# Nanobody variants against a Haloferacaceae HAD hydrolase

The target is a putative hydrolase of the HAD superfamily from Haloferacaceae.

Target sequence: MAAIYVDLDGTLLQYERSFADIFDDACAAVGIDATDEYQQYHLERFFERFTAFDDDPYLAAARDFCREYGLDVDPAVFRDARVEKERAATTVAPNVYDALDTLSTDYALGVLSNGVGYVQRGKLDAHGLTDRFDAIVVSHDVGAMKPDSRLFAVAEDRLPADEHVYVGDSAEDDIDGAVDAGWARTVHVVSDTATCSECRADLHVTPSEFDRIGEVL

Starting nanobody, numbered sequentially along the chain: QVQLVETGGGLVQPGGSLRLSCTASGFTFTIYSDNWVRQAPGKGLEWLSSIFSNGGLTTYADSVKGRFTISRDNAKNTLYLQMNSLQPDDTAVYFCARFGFSESFSFSLYWGQGTQVTVSS

Here is the predicted structure of the unmutated complex.
Amino acid sequence: MAAIYVDLDGTLLQYERSFADIFDDACAAVGIDATDEYQQYHLERFFERFTAFDDDPYLAAARDFCREYGLDVDPAVFRDARVEKERAATTVAPNVYDALDTLSTDYALGVLSNGVGYVQRGKLDAHGLTDRFDAIVVSHDVGAMKPDSRLFAVAEDRLPADEHVYVGDSAEDDIDGAVDAGWARTVHVVSDTATCSECRADLHVTPSEFDRIGEVL
Amino acid sequence: QVQLVETGGGLVQPGGSLRLSCTASGFTFTIYSDNWVRQAPGKGLEWLSSIFSNGGLTTYADSVKGRFTISRDNAKNTLYLQMNSLQPDDTAVYFCARFGFSESFSFSLYWGQGTQVTVSS
């Protein structure tokens, strides 16, 4: 029996807006006139809070941002707008649902993602994907991030199997992380399969070819 | 394979200086921050300083502000920490860390193995 873990951002979900666009959209939603300085400061605070494994880096960065600039906005309101705009920026490739339904007949399915639990689950919920997975493992619920093998070890414990398969979009944190953790097969989801010359993945597909991920089995 | 490798640690007298280096290789991040973090004996991690890949924004913890300077040499893909006026309570393992993401919003944090700094009279 195999268990298949899939990354969320860039794999199950694709983004139609940049990180900068999402910040601007959140500012607009709460009546803030965004500037390059605001964007840079918020990004730095988010990175610091995220890498420190803050329970809610989105809220903590929003608090830092609103405080630094004396903004007359409740940080929780900005955080909610920022999370909503991130979620709204996502799409699901047309064949993902049927591909997951097909795989679930023979395999346990999980999500393994670097992110914040309620944010990542909110994205899954918004696209009706949550119930298709037997486990959802998110870095900030665990205290370790890909490519750290500790996160892969938690995923193994949540879905015990003879072999583990990982499907992800990053050559570094997904593919190298899974291979270094001893996972049996890897699938790299990438917009141009010709550019992944040093990738250790067993199969390379584009997002529109998501229904091919089972070929690695 | 991605790597972060710290060098430059060692034993130094109080009031002395050291320059730590961290060489990065194999990364494909488009936006990232490079960071110095330390762990003193029996203590948790203390975030010391960060610098963004564009070189324009640097930050320092209050405990090191004015004494430590973070910098980068992009041609060598190397991060530096110049540490001046070292005191015994600066004794720690010093790590470099790179946090970044690809255009697909995949966030990753990588750590070096660390280098020991000991400040002893």
């Amino acid at each position: 029996m195999a268990a298949i873990y899939v990354d969320l951002d860039g794999t199950l979900l694709q983004y139609e807006r940049s990180f900068a666009d999402i910040f601007d959209d959140a500012c607009a939603a709460v009546g803030i006139d965004a500037t390059d300085e605001y964007q840079q400061y918020h990004l730095e605070r988010f990175f610091e809070r995220f890498t420190a494994f803050d329970d809610d880096p989105y809220l903590a960065a929003a608090r830092d941002f609103c405080r630094e600039y004396g903004l007359d906005v409740d940080p929780a309101v900005f955080r909610d707008a920022r999370v909503e705009k991130e979620r709204a920026a996502t799409t699901v490739a047309p064949n993902v649902y049927d591909a997951l339904d097909t795989l679930s007949t023979d395999y346990a399915l999980g999500v393994l993602s670097n992110g914040v639990g309620y944010v990542q689950r909110g994205k899954l919920d918004a696209h009706g994907l949550t119930d298709r997975f037997d486990a959802i493992v998110v870095s900030h619920d665990v205290g370790a991030m890909k490519p750290d093998s500790r996160l892969f070890a938690v995923a193994e414990d949540r879905l015990p199997a003879d072999e583990h398969v990982y499907v992800g979009d990053s050559a570094e944190d997904d593919i190298d992380g899974a291979v270094d953790a001893g996972w049996a097969r890897t699938v790299h989801v990438v917009s141009d399969t010709a550019t992944c010359s040093e990738c250790r993945a067993d199969l390379h597909v584009t997002p529109s070819e998501f229904d091919r991920i089972g070929e690695v089995l | 394979q991605v790597q972060l490798v710290e060098t430059g640690g060692g034993l130094v007298q109080p009031g002395g200086s050291l320059r730590l280096s961290c060489t990065a290789s194999g990364f494909t991040f488009t936006i990232y921050s490079d960071n110095w973090v330390r762990q003193a004996p029996g203590k948790g991690l203390e975030w010391l300083s960060s610098i963004f890949s564009n070189g324009g924004l640097t930050t320092y913890a209050d405990s090191v502000k004015g004494r430590f300077t973070i910098s980068r040499d992009n041609a060598k893909n190397t991060l530096y920490l110049q540490m001046n006026s070292l005191q015994p309570d600066d004794t720690a393992v010093y790590f470099c860390a790179r946090f970044g993401f690809s255009e697909s919003f995949s966030f990753s944090l990588y750590w070096g193995q660390g280098t020991q700094v000991t400040v002893s009279s």

All structures and binding outcomes are predictions from modeled complexes, not measurements.

## 1. I31V+F107L

Binder Ile31 in CDR1 rests against target Leu43 and Phe47. Binder Phe107 in CDR3 sits among target Phe19, Phe46 and Phe50, with its backbone hydrogen-bonded to Asn114.

With I31V+F107L, predicted binding weakens, and the starting design remains the parent sequence. The variant has no reliable pose, but both side chains shrink and may cover the hydrophobic surface less fully.

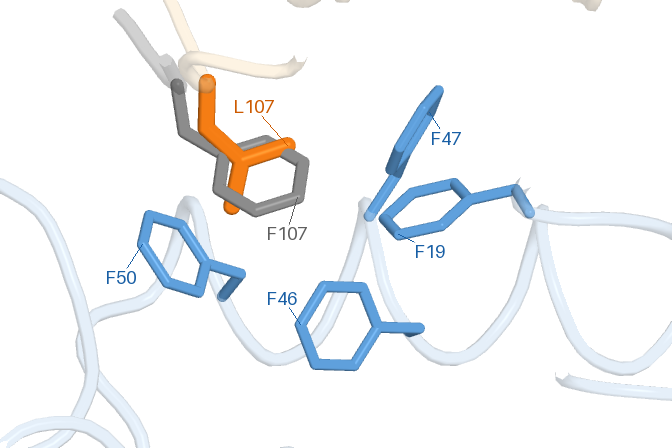
F107L (old side chain gray, new orange) with target Phe19, Phe46, Phe47 and Phe50 in blue. Each close-up shows one of several predicted models, with close polar atoms joined by dashes; the text counts only contacts that most of the models share.

## 2. Y32I+S108T

Binder Tyr32 in CDR1 grazes target Phe47, while binder Ser108 in CDR3 hydrogen-bonds to target Asp173.

According to the structural model, Y32I+S108T decreases binding, and the pair is dropped. The new contacts are uncertain. Threonine's extra methyl group may crowd the aspartate, or CDR1 may lose support from the tyrosine ring.

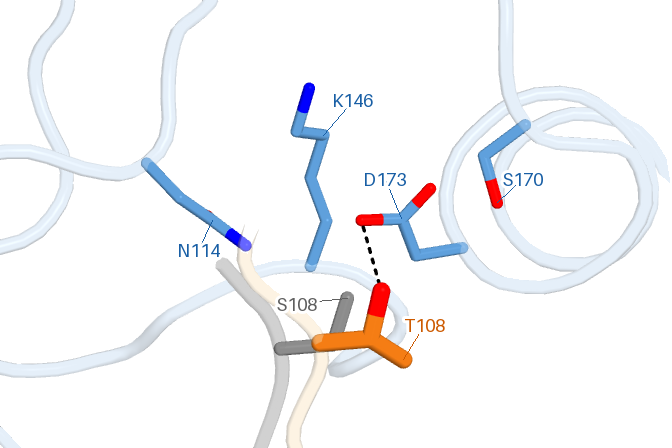
S108T with target Asn114, Lys146, Ser170 and Asp173.

## 3. S33T+F99L

Binder Ser33 in CDR1 only just reaches target Phe47. Binder Phe99 in CDR3 contacts target Phe47, Phe50, Thr51 and Met145.

For the S33T+F99L variant, binding is expected to improve, and it becomes the parent sequence. Thr33 now leans on target Phe47, and Leu99 keeps its predecessor's partners except Thr51. Binder Trp47 gains contact with target Glu48, while binder Val2 and Tyr110 leave target Glu172. An added methyl group and a smaller neighbor may together fit better around Phe47.

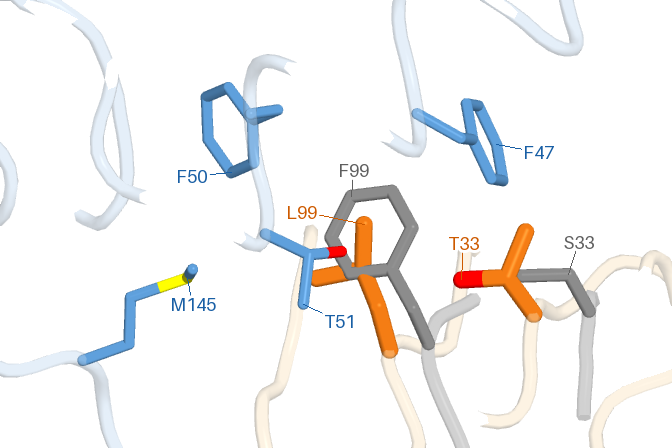
S33T+F99L with target Phe47, Phe50, Thr51 and Met145.

## 4. F101L+F107I

In CDR3 of the parent sequence, Phe101 contacts target Phe19 and Phe47, and Phe107 contacts target Phe46, Phe47 and Phe50.

Our computational screen predicts that F101L+F107I weakens binding, so the parent sequence stands. Leu101 keeps the same partners, whereas Ile107 loses target Phe47. Binder Ser104 loses a backbone hydrogen bond with target Gly10, although binder Val2 and Tyr110 regain target Glu172. Reduced packing at position 107 is a plausible cause, but neither mutation is isolated.

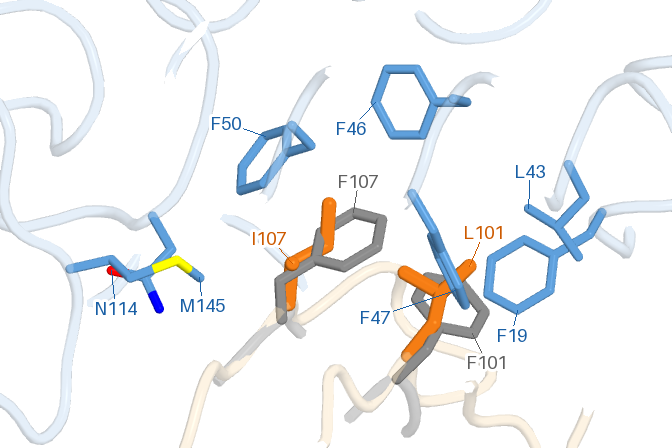
F101L+F107I with target residues including Phe19, Phe46, Phe47 and Phe50.

## 5. L99I+S108H

Binder Leu99 lies against target Phe47, Phe50 and Met145, and binder Ser108 against target Asp173.

With L99I+S108H, modeled binding weakens sharply, and neither mutation is kept. The binder cannot be placed with confidence. Histidine may be too bulky beside Asp173, and isoleucine's branching near the backbone may disturb the hydrophobic fit.

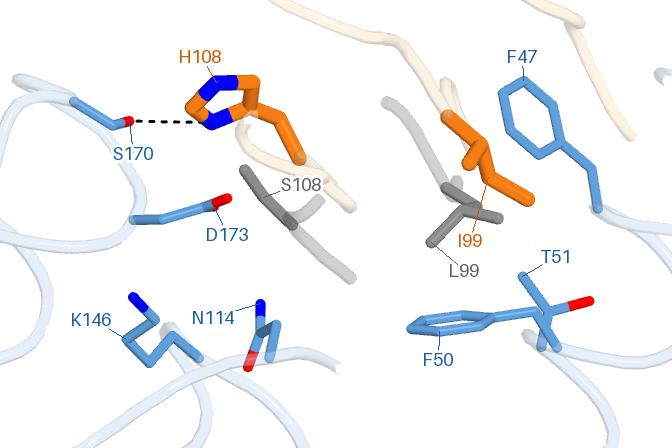
L99I+S108H with target residues including Phe47, Phe50 and Asp173.

## 6. L57K+F105V

Binder Leu57 in CDR2 touches target Glu44. Binder Phe105 in CDR3 nestles against target Tyr15, Ser18, Phe19 and Ile22.

The structural model indicates that L57K+F105V greatly decreases binding, and the design is set aside. No dependable pose emerges. Valine probably cannot fill the ring's space, and any attraction between lysine and Glu44 appears insufficient to compensate.

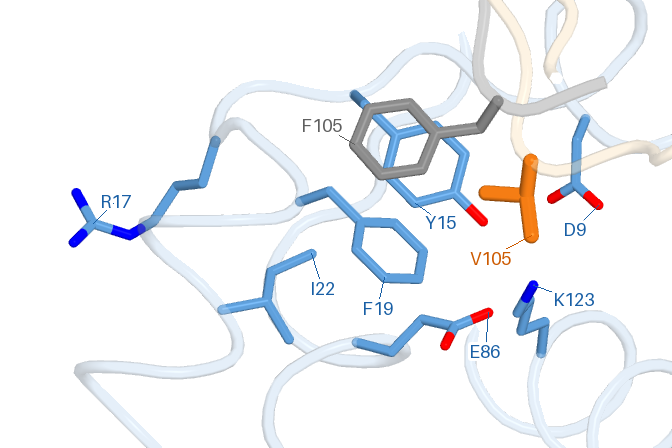
F105V laid onto the parent pose, with target residues including Tyr15, Phe19, Ile22 and Glu86.

## 7. F52K+L109Y

Binder Phe52 in CDR2 covers target Leu43, Glu44 and Phe47. Binder Leu109 in CDR3 contacts target Phe53 and Met145 and shares a backbone hydrogen bond with Lys146.

For the F52K+L109Y variant, predicted binding deteriorates severely, leaving the parent sequence in place. Without a trustworthy pose, the reasons are tentative: lysine may bring charge onto a partly nonpolar helix face, and tyrosine may overfill the leucine site.

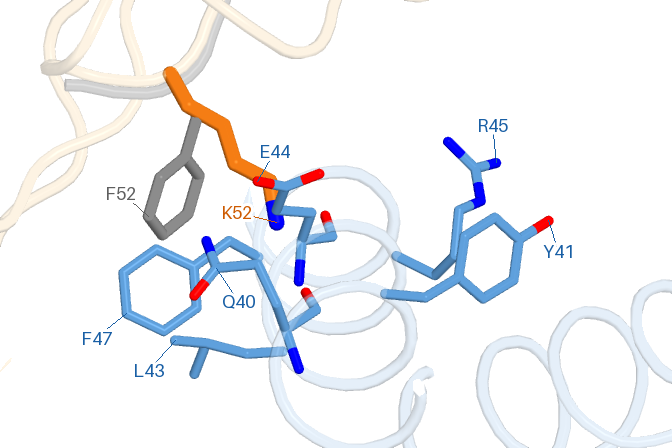
F52K laid onto the parent pose, with target residues including Leu43, Glu44 and Phe47.

## 8. N35K+F52R

Binder Asn35 in CDR1 makes marginal contact with target Thr51, and binder Phe52 spans target Leu43, Glu44 and Phe47.

In our computational screen, N35K+F52R is predicted to weaken binding greatly and is not retained. Its contacts are unresolved. Long cationic side chains may be costly to bury here, despite the target's nearby glutamates.

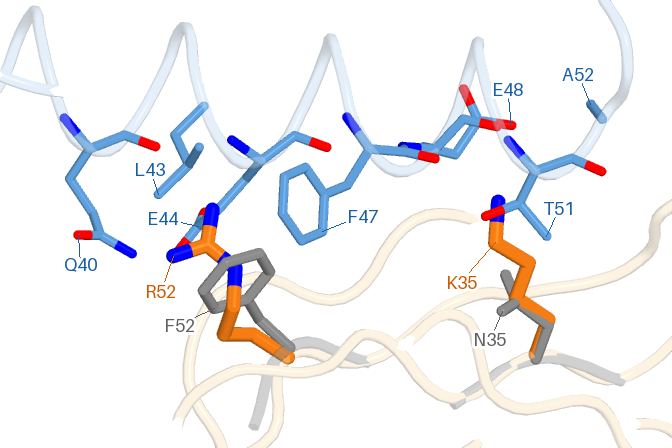
N35K+F52R laid onto the parent pose, with target residues including Glu44, Phe47, Glu48 and Thr51.

## 9. L57R+F105G

Binder Leu57 adjoins target Glu44, and binder Phe105 occupies the target patch of Tyr15, Ser18, Phe19 and Ile22.

With L57R+F105G, computed binding falls steeply, and the pair is discarded. The model settles on no clear arrangement. As in design 6, the ring at 105 disappears while position 57 gains a positive charge, so either change could be responsible.

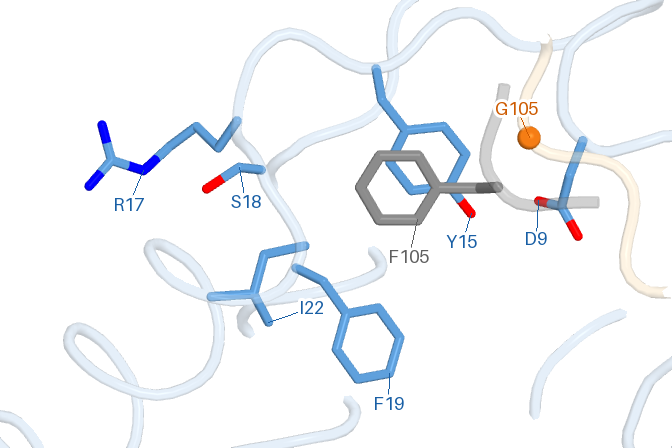
F105G laid onto the parent pose, with target residues including Tyr15, Ser18, Phe19 and Ile22.

## 10. F52Y+L57F

Binder Phe52 and Leu57 both meet target Glu44, with Phe52 also reaching target Leu43 and Phe47.

According to the structural model, F52Y+L57F strongly decreases binding, so the parent sequence is unchanged. The pose is uncertain, but both side chains grow, suggesting that CDR2 has little spare room against this helix.

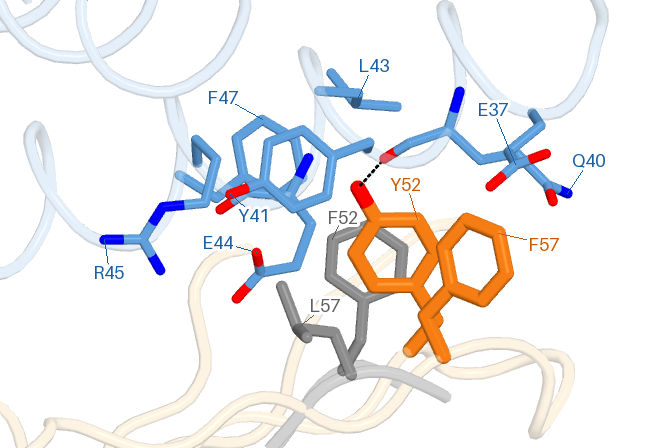
F52Y+L57F with target residues including Gln40, Leu43, Glu44 and Phe47.

## 11. T59Q+S108G

Binder Thr59 in CDR2 brushes target Arg45 and Glu48, and binder Ser108 abuts target Asp173.

For the T59Q+S108G variant, binding is expected to deteriorate greatly, and neither mutation advances. No contacts can be assigned reliably. Glycine may loosen CDR3 and forfeit the Asp173 contact, while glutamine may be too long for position 59.

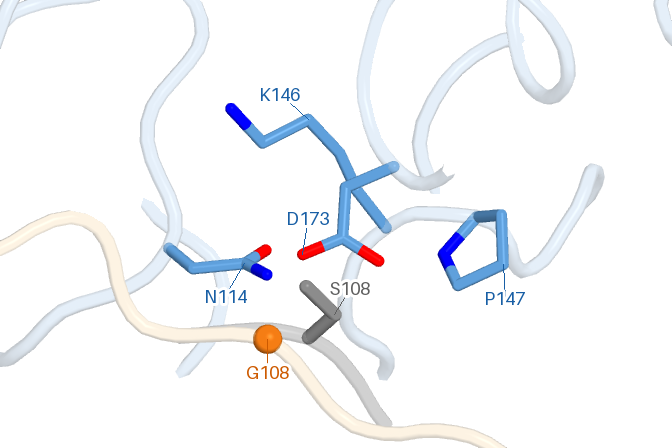
S108G with target Asn114, Lys146, Pro147 and Asp173.

## 12. F52L+F101L

Binder Phe52 contacts target Leu43, Glu44 and Phe47, and binder Phe101 bridges target Phe19 and Phe47.

Our computational screen predicts that F52L+F101L strengthens binding greatly, making this design the parent sequence. Leu52 exchanges target Phe47 for Gln40 and keeps Leu43 and Glu44, while Leu101 retains its partners. Binder Ile31 regains target Leu43, and binder Thr59 forms hydrogen bonds to target Glu44 and Arg45.

The smaller leucines may let the binder settle closer to the helix. F101L also appears in the less favorable design 4, so its own contribution remains unclear.

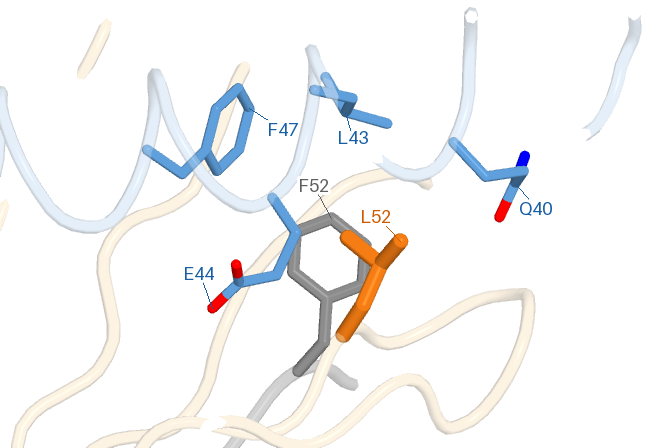
F52L with target Gln40, Leu43, Glu44 and Phe47.

## 13. G26S+L52K

Binder Gly26 in CDR1 has no persistent target contact, whereas binder Leu52 rests on target Gln40, Leu43 and Glu44.

With G26S+L52K, predicted binding weakens drastically, and the design is dropped. Although no firm pose is available, the result agrees with designs 7 and 8 in suggesting that position 52 tolerates positive charge poorly. An effect of Ser26 on loop shape cannot be excluded.

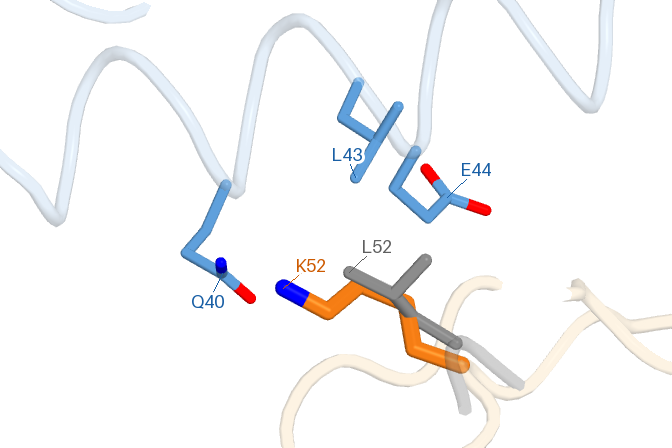
L52K laid onto the parent pose, with target Gln40, Leu43 and Glu44.

## 14. N54E+T59A

Binder Asn54 in CDR2 lightly touches target Gln40, and binder Thr59 hydrogen-bonds to target Glu44 and Arg45.

In the structural model, N54E+T59A increases binding, and both mutations join the parent sequence. Glu54 still only skims Gln40, while Ala59 gives up the hydrogen bonds and keeps faint contact with Glu44 and Arg45. These contacts do not explain the gain.

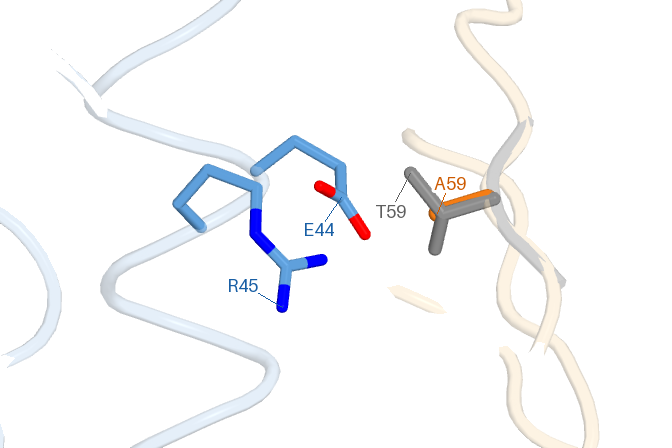
T59A with target Glu44 and Arg45.

## 15. S104Q+F107A

Binder Ser104 in CDR3 hydrogen-bonds to target Asp169 and the Gly10 backbone. Binder Phe107 engages target Phe19, Phe46, Phe47 and Phe50.

For the S104Q+F107A variant, modeled binding deteriorates sharply, and the parent sequence is kept. Gln104 lies against target Gly10 and bonds to the Tyr15 backbone, but loses the serine's hydrogen bonds. Ala107 retains only target Phe50 and the backbone bond to Asn114. Lost aromatic packing and lost polar anchoring may both contribute.

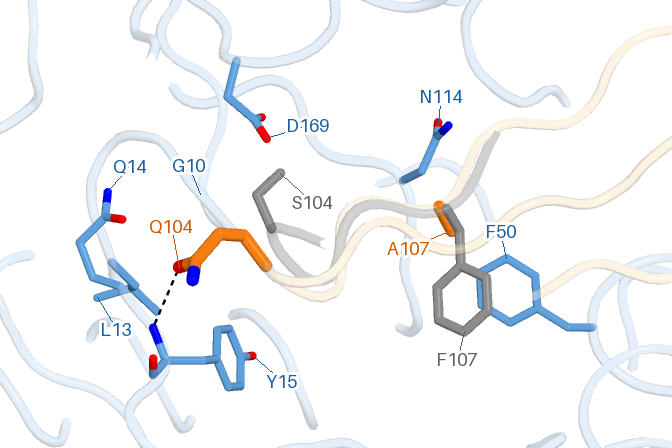
S104Q+F107A with target residues including Gly10, Tyr15, Phe50, Asn114 and Asp169.

## Final design and target preferences

Design 14 ranks highest. It carries S33T+F52L+N54E+T59A+F99L+F101L and is predicted to bind far better than the starting nanobody, with a confidently modeled interface.

Final sequence: QVQLVETGGGLVQPGGSLRLSCTASGFTFTIYTDNWVRQAPGKGLEWLSSILSEGGLTAYADSVKGRFTISRDNAKNTLYLQMNSLQPDDTAVYFCARLGLSESFSFSLYWGQGTQVTVSS

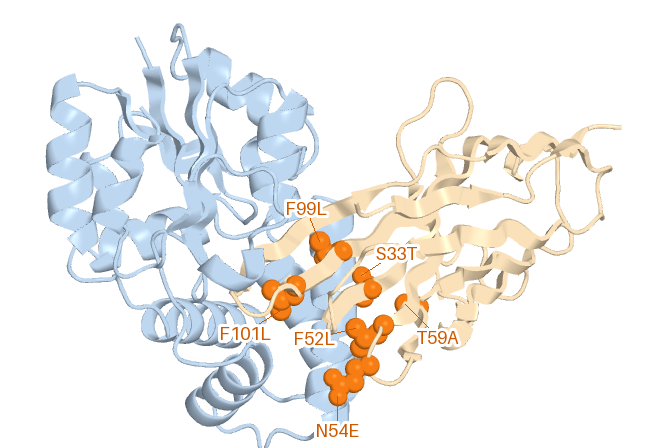
The final complex, with the target pale blue, the binder pale orange and side chains that differ from the start as orange spheres.

Because the mutations come in pairs, preferences at single positions are inferences. The predictions favor a hydrophobic CDR3 with phenylalanine at 107, facing target Phe19, Phe46, Phe47 and Phe50, and at 105, facing target Tyr15, Phe19, Ile22 and Glu86. Leucine suffices at binder positions 99 and 101 around target Phe47, and at 109 against target Phe53 and Met145. Small polar residues complete the loop: binder Ser104 and Ser106 hydrogen-bond to target Asp169, and binder Ser108 to target Asp173.

Along the target helix bearing Leu43, Glu44 and Phe47, the predictions favor uncharged binder residues of modest size, namely Ile31, Thr33, Leu52 and Leu57. Glu54 and Ala59 are favored together at the margin, where hydrogen bonds from position 59 appear dispensable. The models disfavor designs that put positive charge or extra bulk at 52 and 57, replace Ser108, or remove the aromatic ring at 105 or 107.